Scientist: The target is a putative bacterial plasmid maintenance system antidote protein, or possibly one domain of it: MTSKSRNTTTKSTQRRPKLAPVHPGEILKETLDDFGLSMNRLAQEIRVPANRISAIVAGQRAITGETALRLGRYFGTTPAYWMNMQARYDLETARDEWEFRIESEIRPRSAA

The starting binder is an antibody Fv: VH: QITLKESGPTLVKPTQTLTLTCTFSGFRPFNLLMFLSWIRQPPGKALEWLASITLFGKKWYNPSLKSRLTVTKDTSKNQVVLTMTNMDPVDTATYYCARIRKLVFAYWGQGTLVTVSS VL: DIQMTQSPSSLSTSVGDRVTITCRASQDISKYLAWYQQKPGKAPKLLIYDATTLQSGVASRFSGSGSGTDFTFTISSLQPEDVATYFCQQYYSSSRTFGQGTKLEIK

Co-folded model of the target and the binder:
Amino acid sequence: MTSKSRNTTTKSTQRRPKLAPVHPGEILKETLDDFGLSMNRLAQEIRVPANRISAIVAGQRAITGETALRLGRYFGTTPAYWMNMQARYDLETARDEWEFRIESEIRPRSAA
Amino acid sequence: QITLKESGPTLVKPTQTLTLTCTFSGFRPFNLLMFLSWIRQPPGKALEWLASITLFGKKWYNPSLKSRLTVTKDTSKNQVVLTMTNMDPVDTATYYCARIRKLVFAYWGQGTLVTVSS
Amino acid sequence: DIQMTQSPSSLSTSVGDRVTITCRASQDISKYLAWYQQKPGKAPKLLIYDATTLQSGVASRFSGSGSGTDFTFTISSLQPEDVATYFCQQYYSSSRTFGQGTKLEIK
Repeated sequence: MTSKSRNTTTKSTQRRPKLAPVHPGEILKETLDDFGLSMNRLAQEIRVPANRISAIVAGQRAITGETALRLGRYFGTTPAYWMNMQARYDLETARDEWEFRIESEIRPRSAA
Repeated sequence: QITLKESGPTLVKPTQTLTLTCTFSGFRPFNLLMFLSWIRQPPGKALEWLASITLFGKKWYNPSLKSRLTVTKDTSKNQVVLTMTNMDPVDTATYYCARIRKLVFAYWGQGTLVTVSS
Repeated sequence: DIQMTQSPSSLSTSVGDRVTITCRASQDISKYLAWYQQKPGKAPKLLIYDATTLQSGVASRFSGSGSGTDFTFTISSLQPEDVATYFCQQYYSSSRTFGQGTKLEIK
């Protein structure tokens, strides 16, 4: 066994529920709900068009660096908080769609 | 669907420091703007809000108790910790952890009774 | 510091009766008032927020009304499982405060 075969049998069975990738818009919606804040009010506060916020919340639009800066300033987070959620969503979504095919088509380069 | 559970000592002597832990689960990973709060209720008396914290570490305290309270978080353990110094028998109460949604205490733990006596 | 005053402090009535509990704030708190039910030995349960909005999963016999300083909580037809203490709570201020409670009993 290479150290990479650890848990391979467990992962390949898929018996544990696989969580759908979480779009950062879902977290933004929860945050709005927690703060008692409407999407229109958030858009006003961070000086963006209202349809940008609604599209992000609906999972139809990515959070960009500019939007992350505005959200970080407003909510008192780092911009990276929002960007890391977006990056994780993008990777998990791509993994769900492509990982099996990529692993079958591409040979890893030798370690070290 | 968040689950909240308070843990810590059930008996504390006067002047000692109380430390309570709220362990939470069933929430979305990465929601670090979630509000968690500590509320207490002396037997037969009204509820009293003590402190609130986001998982980013922004904190609020009841002004009348602020000098005695510290709230902290440990997101790696899904925990929020309340520390209350210089305990007195009047601090005997059930202590609750709660989550705020829409600015209200929407989800509550079962609470833990803390008795302060010699 | 916003003081919340409930009336009555206790109430004994019959199954099927209409129950009314009032809550008065020491200043204008707009709609930012919640009602909680607390059964003996249990944590409070949120029933109503924003003065009138029923929390998901709460029976329709519960309702709330009012704004500003005067608020009313109503049970349209009292059921045996409604024996509890009921609290109002303001969240207009970040320093949230609760009413003293109204203990509801069945004759």

With each chain numbered sequentially, rather than by an antibody scheme, what does the site look like?

Colleague: It is mostly helical. The target offers acidic Glu26, Glu30, Asp33 and Asp34, nonpolar or aromatic Ile27, Phe35, Phe75, Tyr81, Trp82 and Met85, and polar Thr31 and Arg88. Its loops add Val22, Gly36, Gly76 and Thr77. All the structures and outcomes we discuss are computed, not measured.

Scientist: The first step is VH Leu33 to Ile, in CDR-H1. What happens?

Colleague: The ranking is essentially unchanged, so the starting design remains the parent sequence, the best so far and the basis for the next substitution. Neither version is placed reliably on the target, so this says little about what the position prefers.

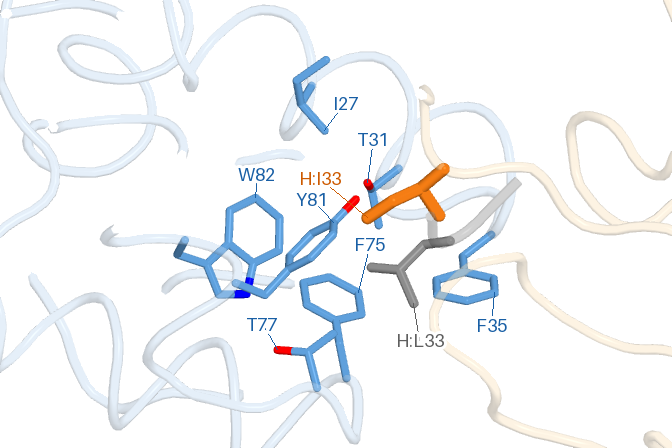
VH Leu33 to Ile, with the old side chain gray, the new one orange, and target residues including Thr31, Phe75, Tyr81 and Trp82 blue. Only one of the repeated predictions is pictured each time, with dashes for its possible hydrogen bonds; the discussion ignores those that don't recur across predictions.

Scientist: What about VH Phe35 to Ile?

Colleague: It ranks far higher and becomes the parent sequence. Where there was no dependable pose, VH Ile35 now rests against target Asp34 and Phe35. A compact, branched hydrocarbon may fit here where an aromatic ring is too bulky.

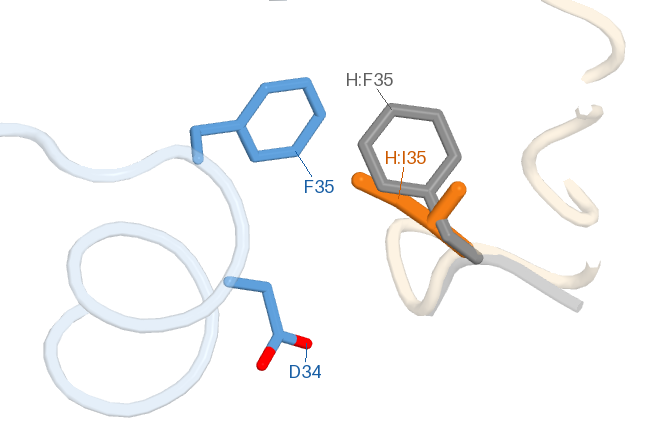
VH Phe35 to Ile, beside target Asp34 and Phe35.

Scientist: In CDR-H3, how does VH Leu103 to Phe fare?

Colleague: It underperforms in silico, and Leu stays. Both side chains lie against target Phe35 and Gly36, so the contacts alone don't explain the drop. The larger, stiffer ring reaches no new partner and may be harder to accommodate.

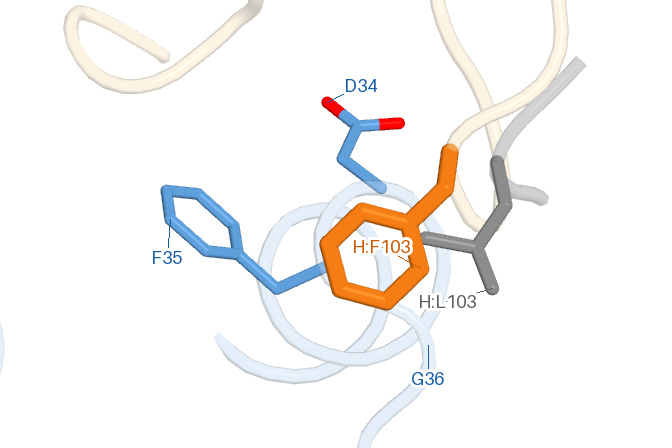
VH Leu103 to Phe, with target Asp34, Phe35 and Gly36.

Scientist: And VH Phe30 to Arg together with VH Asn31 to Ser?

Colleague: The pair ranks lower and is dropped. In the parent sequence, VH Phe30 touches target Met85 and Arg88 and hydrogen-bonds through its backbone to Tyr81, while VH Asn31 meets target Ile27 and bonds to Glu30. Afterwards, VH Arg30 forms a salt bridge with target Glu30, VH Ser31 bonds to target Thr31 and Tyr81, and VH Leu33 reaches target Phe35. However, VH Arg28 loses its bridges to target Glu26 and Glu30. One arginine may simply displace another, though neither substitution can be blamed alone.

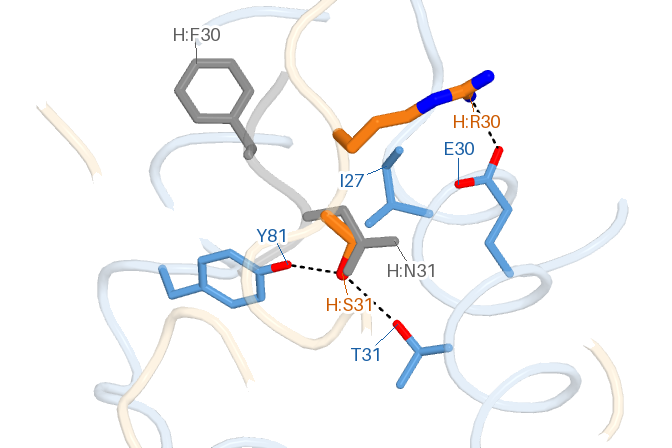
VH Phe30 to Arg and Asn31 to Ser, with the old binder laid onto the new pose near target Ile27, Glu30, Thr31 and Tyr81.

Scientist: What does VH Leu103 to Gln do?

Colleague: The modelled interface improves, and Gln is carried forward. It contacts target Phe35 and Gly36 just as Leu does. My inference is that the position is partly exposed, so a flexible side chain with a polar tip can pack while staying hydrated.

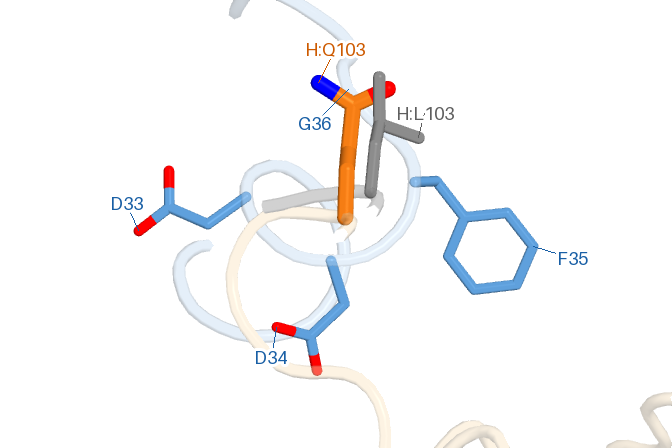
VH Leu103 to Gln, alongside target Asp33, Asp34, Phe35 and Gly36.

Scientist: Suppose the step is VH Ile35 to Thr.

Colleague: Then the design ranks far lower, so Ile is kept. Ile sits against target Phe35, whereas Thr only grazes it, and VH Trp60 loses that ring too. CDR-H3 rearranges, with VH Arg101 and Lys102 gaining salt bridges to target Asp33 while giving up contacts with Glu30 and Asp34. The new charge pairs apparently cannot replace nonpolar cover over the ring.

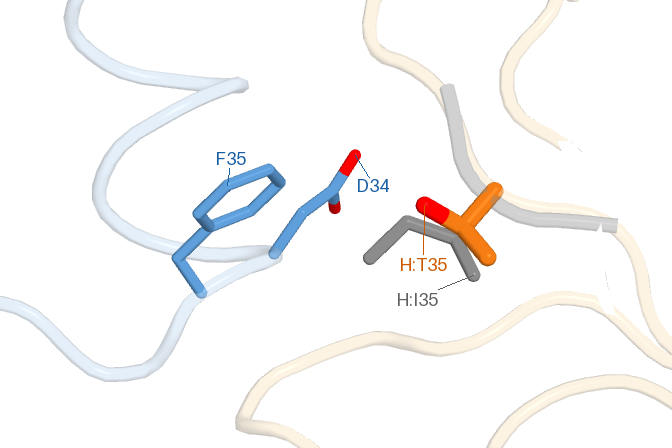
VH Ile35 to Thr, next to target Asp34 and Phe35.

Scientist: Next door, what comes of VH Met34 to Gln?

Colleague: It outperforms the parent sequence in silico and takes its place. Neither residue makes a lasting target contact. VH Phe30 actually loses its bond to target Tyr81 and its contact with Met85, and VH Arg99 loses a salt bridge to target Glu30. The contacts don't account for the gain; an effect on loop shape is only a possibility.

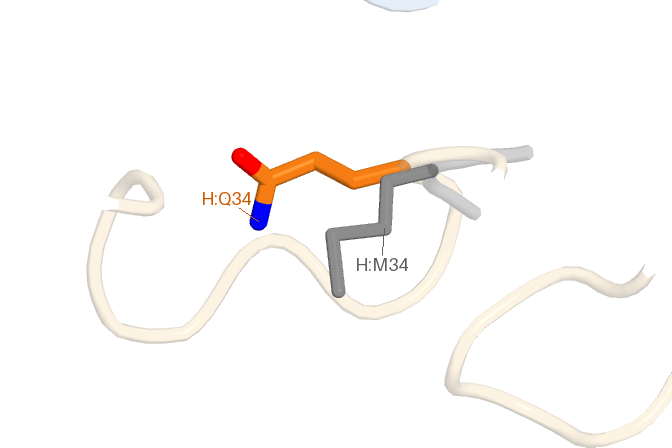
VH Met34 to Gln, with no target residue near enough to draw.

Scientist: How about VH Gln103 to Phe?

Colleague: The modelled interface deteriorates sharply, and Gln stays. Phe keeps contact with target Phe35 but loses Gly36, although VH Phe30 regains its backbone bond to target Tyr81. Phe now trails both Leu and Gln, suggesting that a ring suits this spot poorly despite its aromatic neighbour.

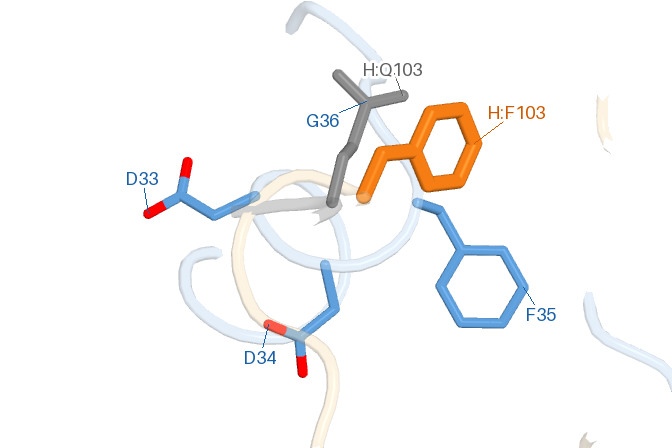
VH Gln103 to Phe, with target Asp33, Asp34, Phe35 and Gly36.

Scientist: What follows from VH Ile100 to Gly plus VH Arg101 to Leu?

Colleague: That variant ranks much lower and is set aside. VH Arg101 lies against target Asp34 and forms a salt bridge with it, while Leu hardly reaches it. VH Ile100 only brushes that aspartate, and Gly makes no persistent contact. VH Gln103 also loses target Gly36. Removing the charge pair is a plausible cost, but glycine may loosen the loop too, and this step cannot separate the two.

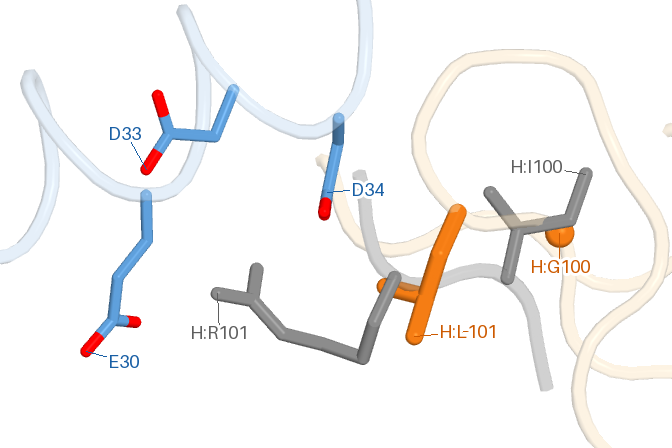
VH Ile100 to Gly and Arg101 to Leu, near target Glu30, Asp33 and Asp34.

Scientist: And VH Gln103 to Asp?

Colleague: It ranks about level, so the parent sequence keeps Gln. Asp still touches target Phe35 and exchanges the Gly36 contact for a bond between its backbone and that of target Asp34. VH Lys102 shifts from target Asp34 to Asp33, while VH Trp60 loses target Phe35. Gains and losses seem to cancel, consistent with a position that accepts modestly sized polar residues.

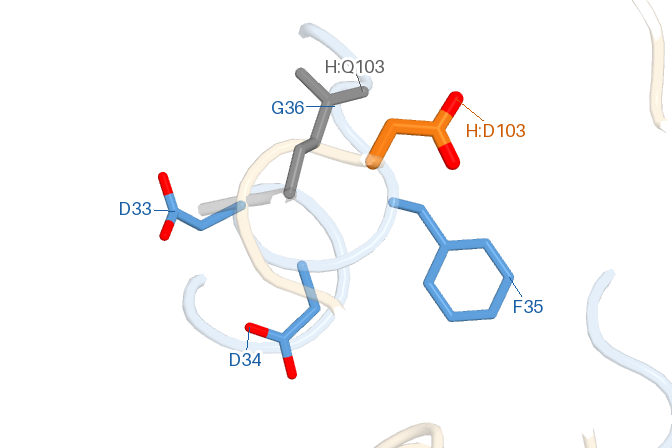
VH Gln103 to Asp, beside target Asp33, Asp34, Phe35 and Gly36.

Scientist: Back in CDR-H1, what about VH Asn31 to Tyr?

Colleague: The modelled interface holds steady, and Asn is retained. Asn contacts target Ile27 and hydrogen-bonds to Glu30, whereas Tyr merely skims target Tyr81. Other residues may compensate, since VH Phe30 picks up target Tyr81 and Met85, and VH Arg101 settles against target Glu30.

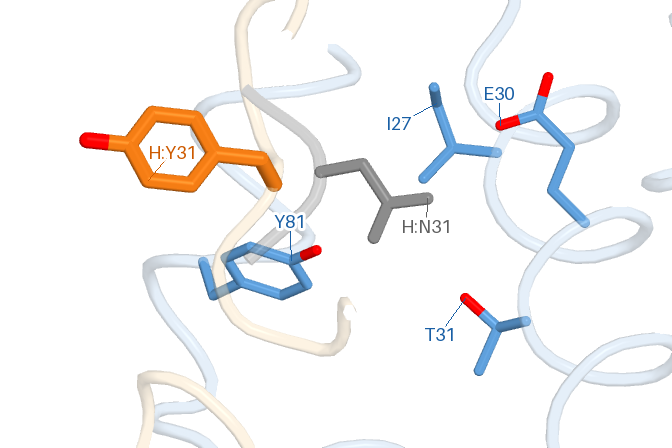
VH Asn31 to Tyr, with target Ile27, Glu30, Thr31 and Tyr81.

Scientist: Where does VH Arg28 to Gly land?

Colleague: About even with the parent sequence, which stays. Arg bridges to target Glu26 and Glu30 and leans on Ile27. Gly does none of this, and VH Asn31 and Leu32 lose contacts as well. Meanwhile VH Phe30 gains target Tyr81 and Asn84, so the loop may have another way to sit. Even convincing salt bridges can be dispensable in a prediction.

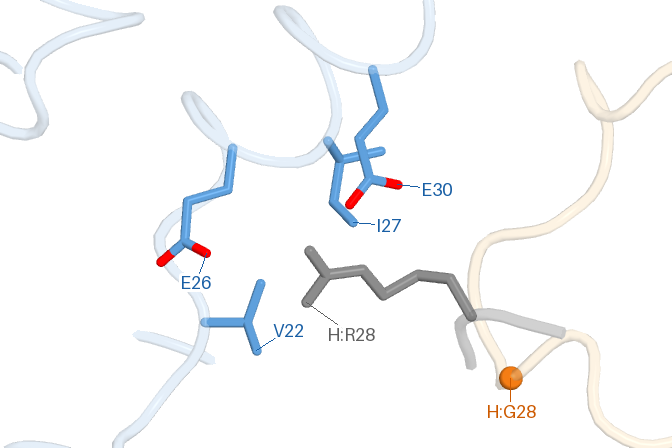
VH Arg28 to Gly, near target Val22, Glu26, Ile27 and Glu30.

Scientist: What is the result of VH Leu33 to Tyr?

Colleague: It underperforms heavily in silico and is not kept. Leu nestles among target Thr31, Phe75, Thr77, Tyr81 and Trp82. Tyr touches the same residues and adds hydrogen bonds to Thr77 and Trp82, but the binder shifts, and VH Arg28 loses its salt bridges and its contact with target Ile27. Since removing that arginine is tolerated, crowding of the pocket seems the likelier cause.

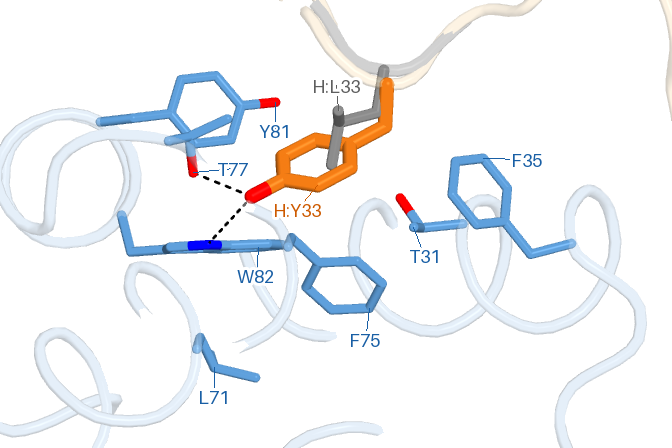
VH Leu33 to Tyr, among target residues including Thr31, Phe75, Thr77, Tyr81 and Trp82.

Scientist: And VH Leu33 to Val?

Colleague: Val ranks lower, so Leu remains. Of those pocket residues, the shorter side chain reaches only target Thr31. New contacts from VH Phe30 to target Tyr81 and from VH Ile35 to target Asp34 apparently don't make up for that. Leu seems long enough to meet the aromatic lining without disturbing the pose.

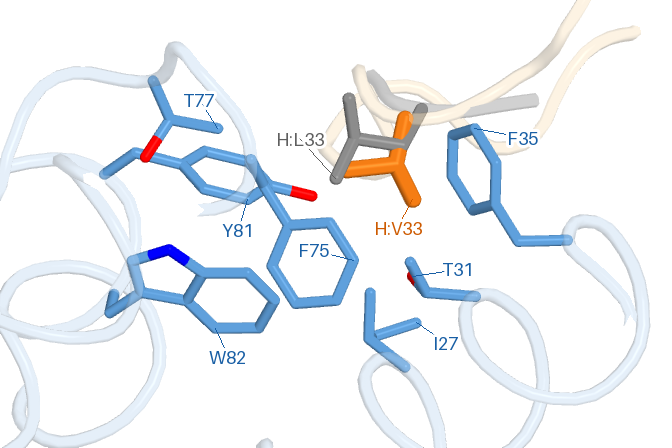
VH Leu33 to Val, with target residues including Thr31, Phe75, Tyr81 and Trp82.

Scientist: How does VH Lys102 to Glu turn out?

Colleague: The modelled interface deteriorates greatly, and Lys is kept. Lys makes a backbone hydrogen bond to target Asp34, while the Glu variant has no trustworthy pose. Glu has the same backbone, so I suspect repulsion from target Asp33 and Asp34. That would be a local effect, as Asp is tolerated at VH position 103.

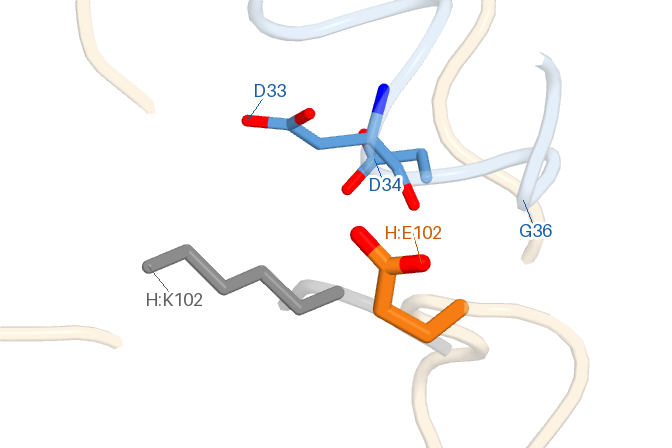
VH Lys102 to Glu, near target Asp33, Asp34 and Gly36.

Scientist: What about VH Phe30 to Asn?

Colleague: The ranking scarcely moves, and Phe stays. Phe lies against target Arg88, while Asn meets target Ile27 instead. The partners of this position vary from step to step, which suggests that its ring is not an anchor.

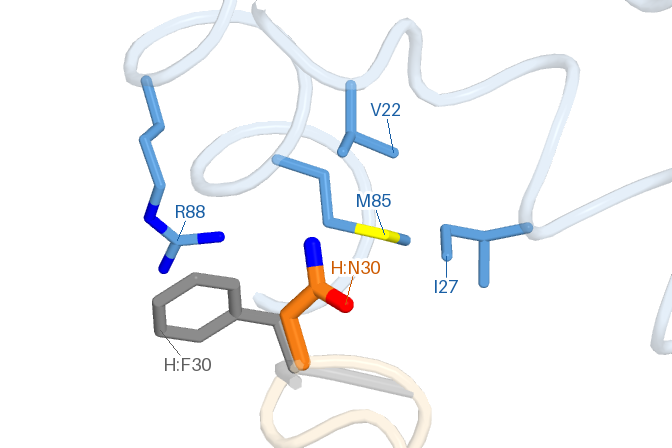
VH Phe30 to Asn, with target Val22, Ile27, Met85 and Arg88.

Scientist: In CDR-H2, what do VH Phe56 to Met and VH Lys58 to Met do together?

Colleague: They rank higher, and both enter the parent sequence. VH Met56 covers target Thr77 and Tyr81 as Phe does. VH Met58 lightly brushes target Phe75, where Lys has no stable contact. A more pliable side chain might fit better, or shedding a charge near an aromatic patch might help, but the credit belongs to the pair.

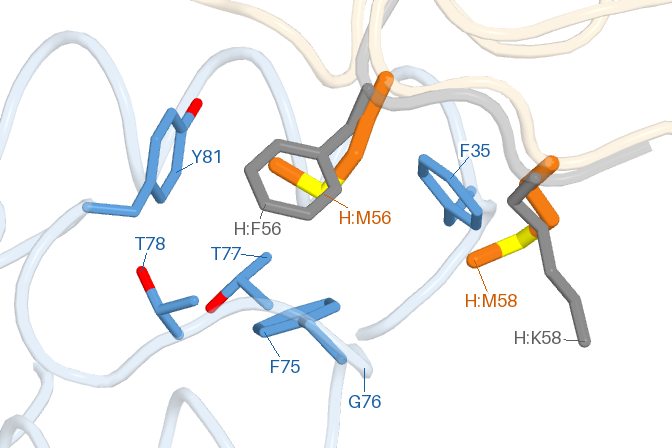
VH Phe56 to Met and Lys58 to Met, near target residues including Phe75, Thr77 and Tyr81.

Scientist: And VH Met56 to His?

Colleague: It performs comparably in silico, leaving Met in place. His keeps the contact with target Thr77, loses Tyr81, and hydrogen-bonds to the backbone of target Phe75 and Gly76. Polar bonds to this loop seem a fair exchange for some nonpolar packing.

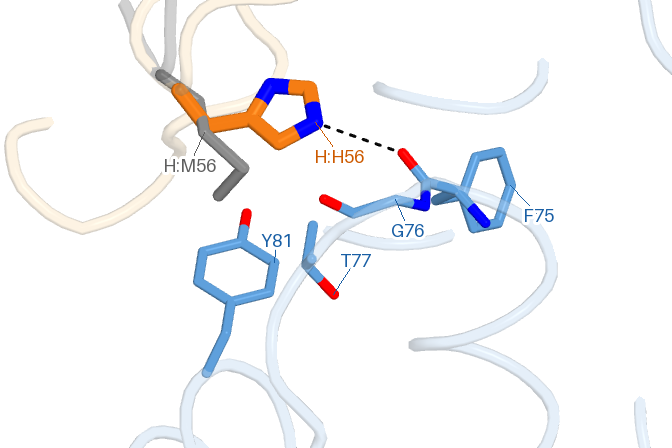
VH Met56 to His, beside target Phe75, Gly76, Thr77 and Tyr81.

Scientist: Which design is best overall?

Colleague: The one carrying VH Met34 to Gln, Phe35 to Ile, Phe56 to Met, Lys58 to Met and Leu103 to Gln, with VL unchanged. It ranks far higher than the start and has a confidently predicted interface. Its sequence is: VH: QITLKESGPTLVKPTQTLTLTCTFSGFRPFNLLQILSWIRQPPGKALEWLASITLMGMKWYNPSLKSRLTVTKDTSKNQVVLTMTNMDPVDTATYYCARIRKQVFAYWGQGTLVTVSS VL: DIQMTQSPSSLSTSVGDRVTITCRASQDISKYLAWYQQKPGKAPKLLIYDATTLQSGVASRFSGSGSGTDFTFTISSLQPEDVATYFCQQYYSSSRTFGQGTKLEIK

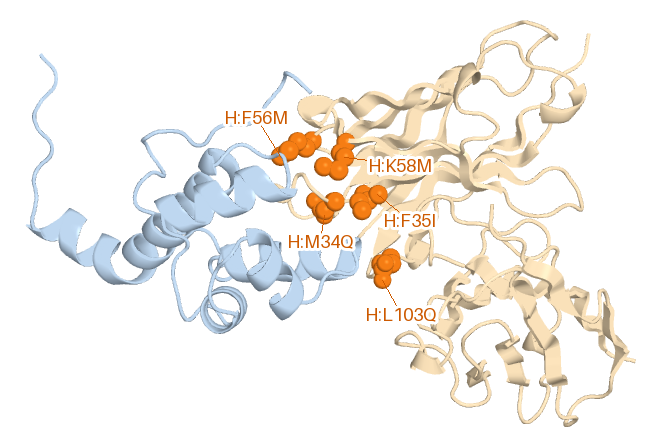
The whole final complex, with the target pale blue, the binder pale orange, and side chains that differ from the start as orange spheres.

Scientist: So what does this target want from a binder?

Colleague: The predictions favor a closely fitted nonpolar centre supplied by VH. Leu33 fills the pocket lined by target Phe75, Tyr81 and Trp82, while VH Ile35 and Trp60 cover target Phe35 and VH Leu32 meets target Tyr81. Beside that centre, they favor positive VH Arg101 and Lys102 near target Asp34, although the evidence for the arginine comes from a paired substitution.

They also favor Gln or Asp at VH position 103, Gln at VH position 34, and Met or His at VH position 56 alongside VH Met58. VH Arg28, Phe30 and Asn31 contact the target, yet each tolerates the single replacement tried.

What they disfavor in VH is Tyr or Val at 33, Phe or Thr at 35, Glu at 102, Phe at 103, and the pairs Arg30 with Ser31 and Gly100 with Leu101. In these models, side-chain fit and local charge appear to matter more than extra hydrogen bonds.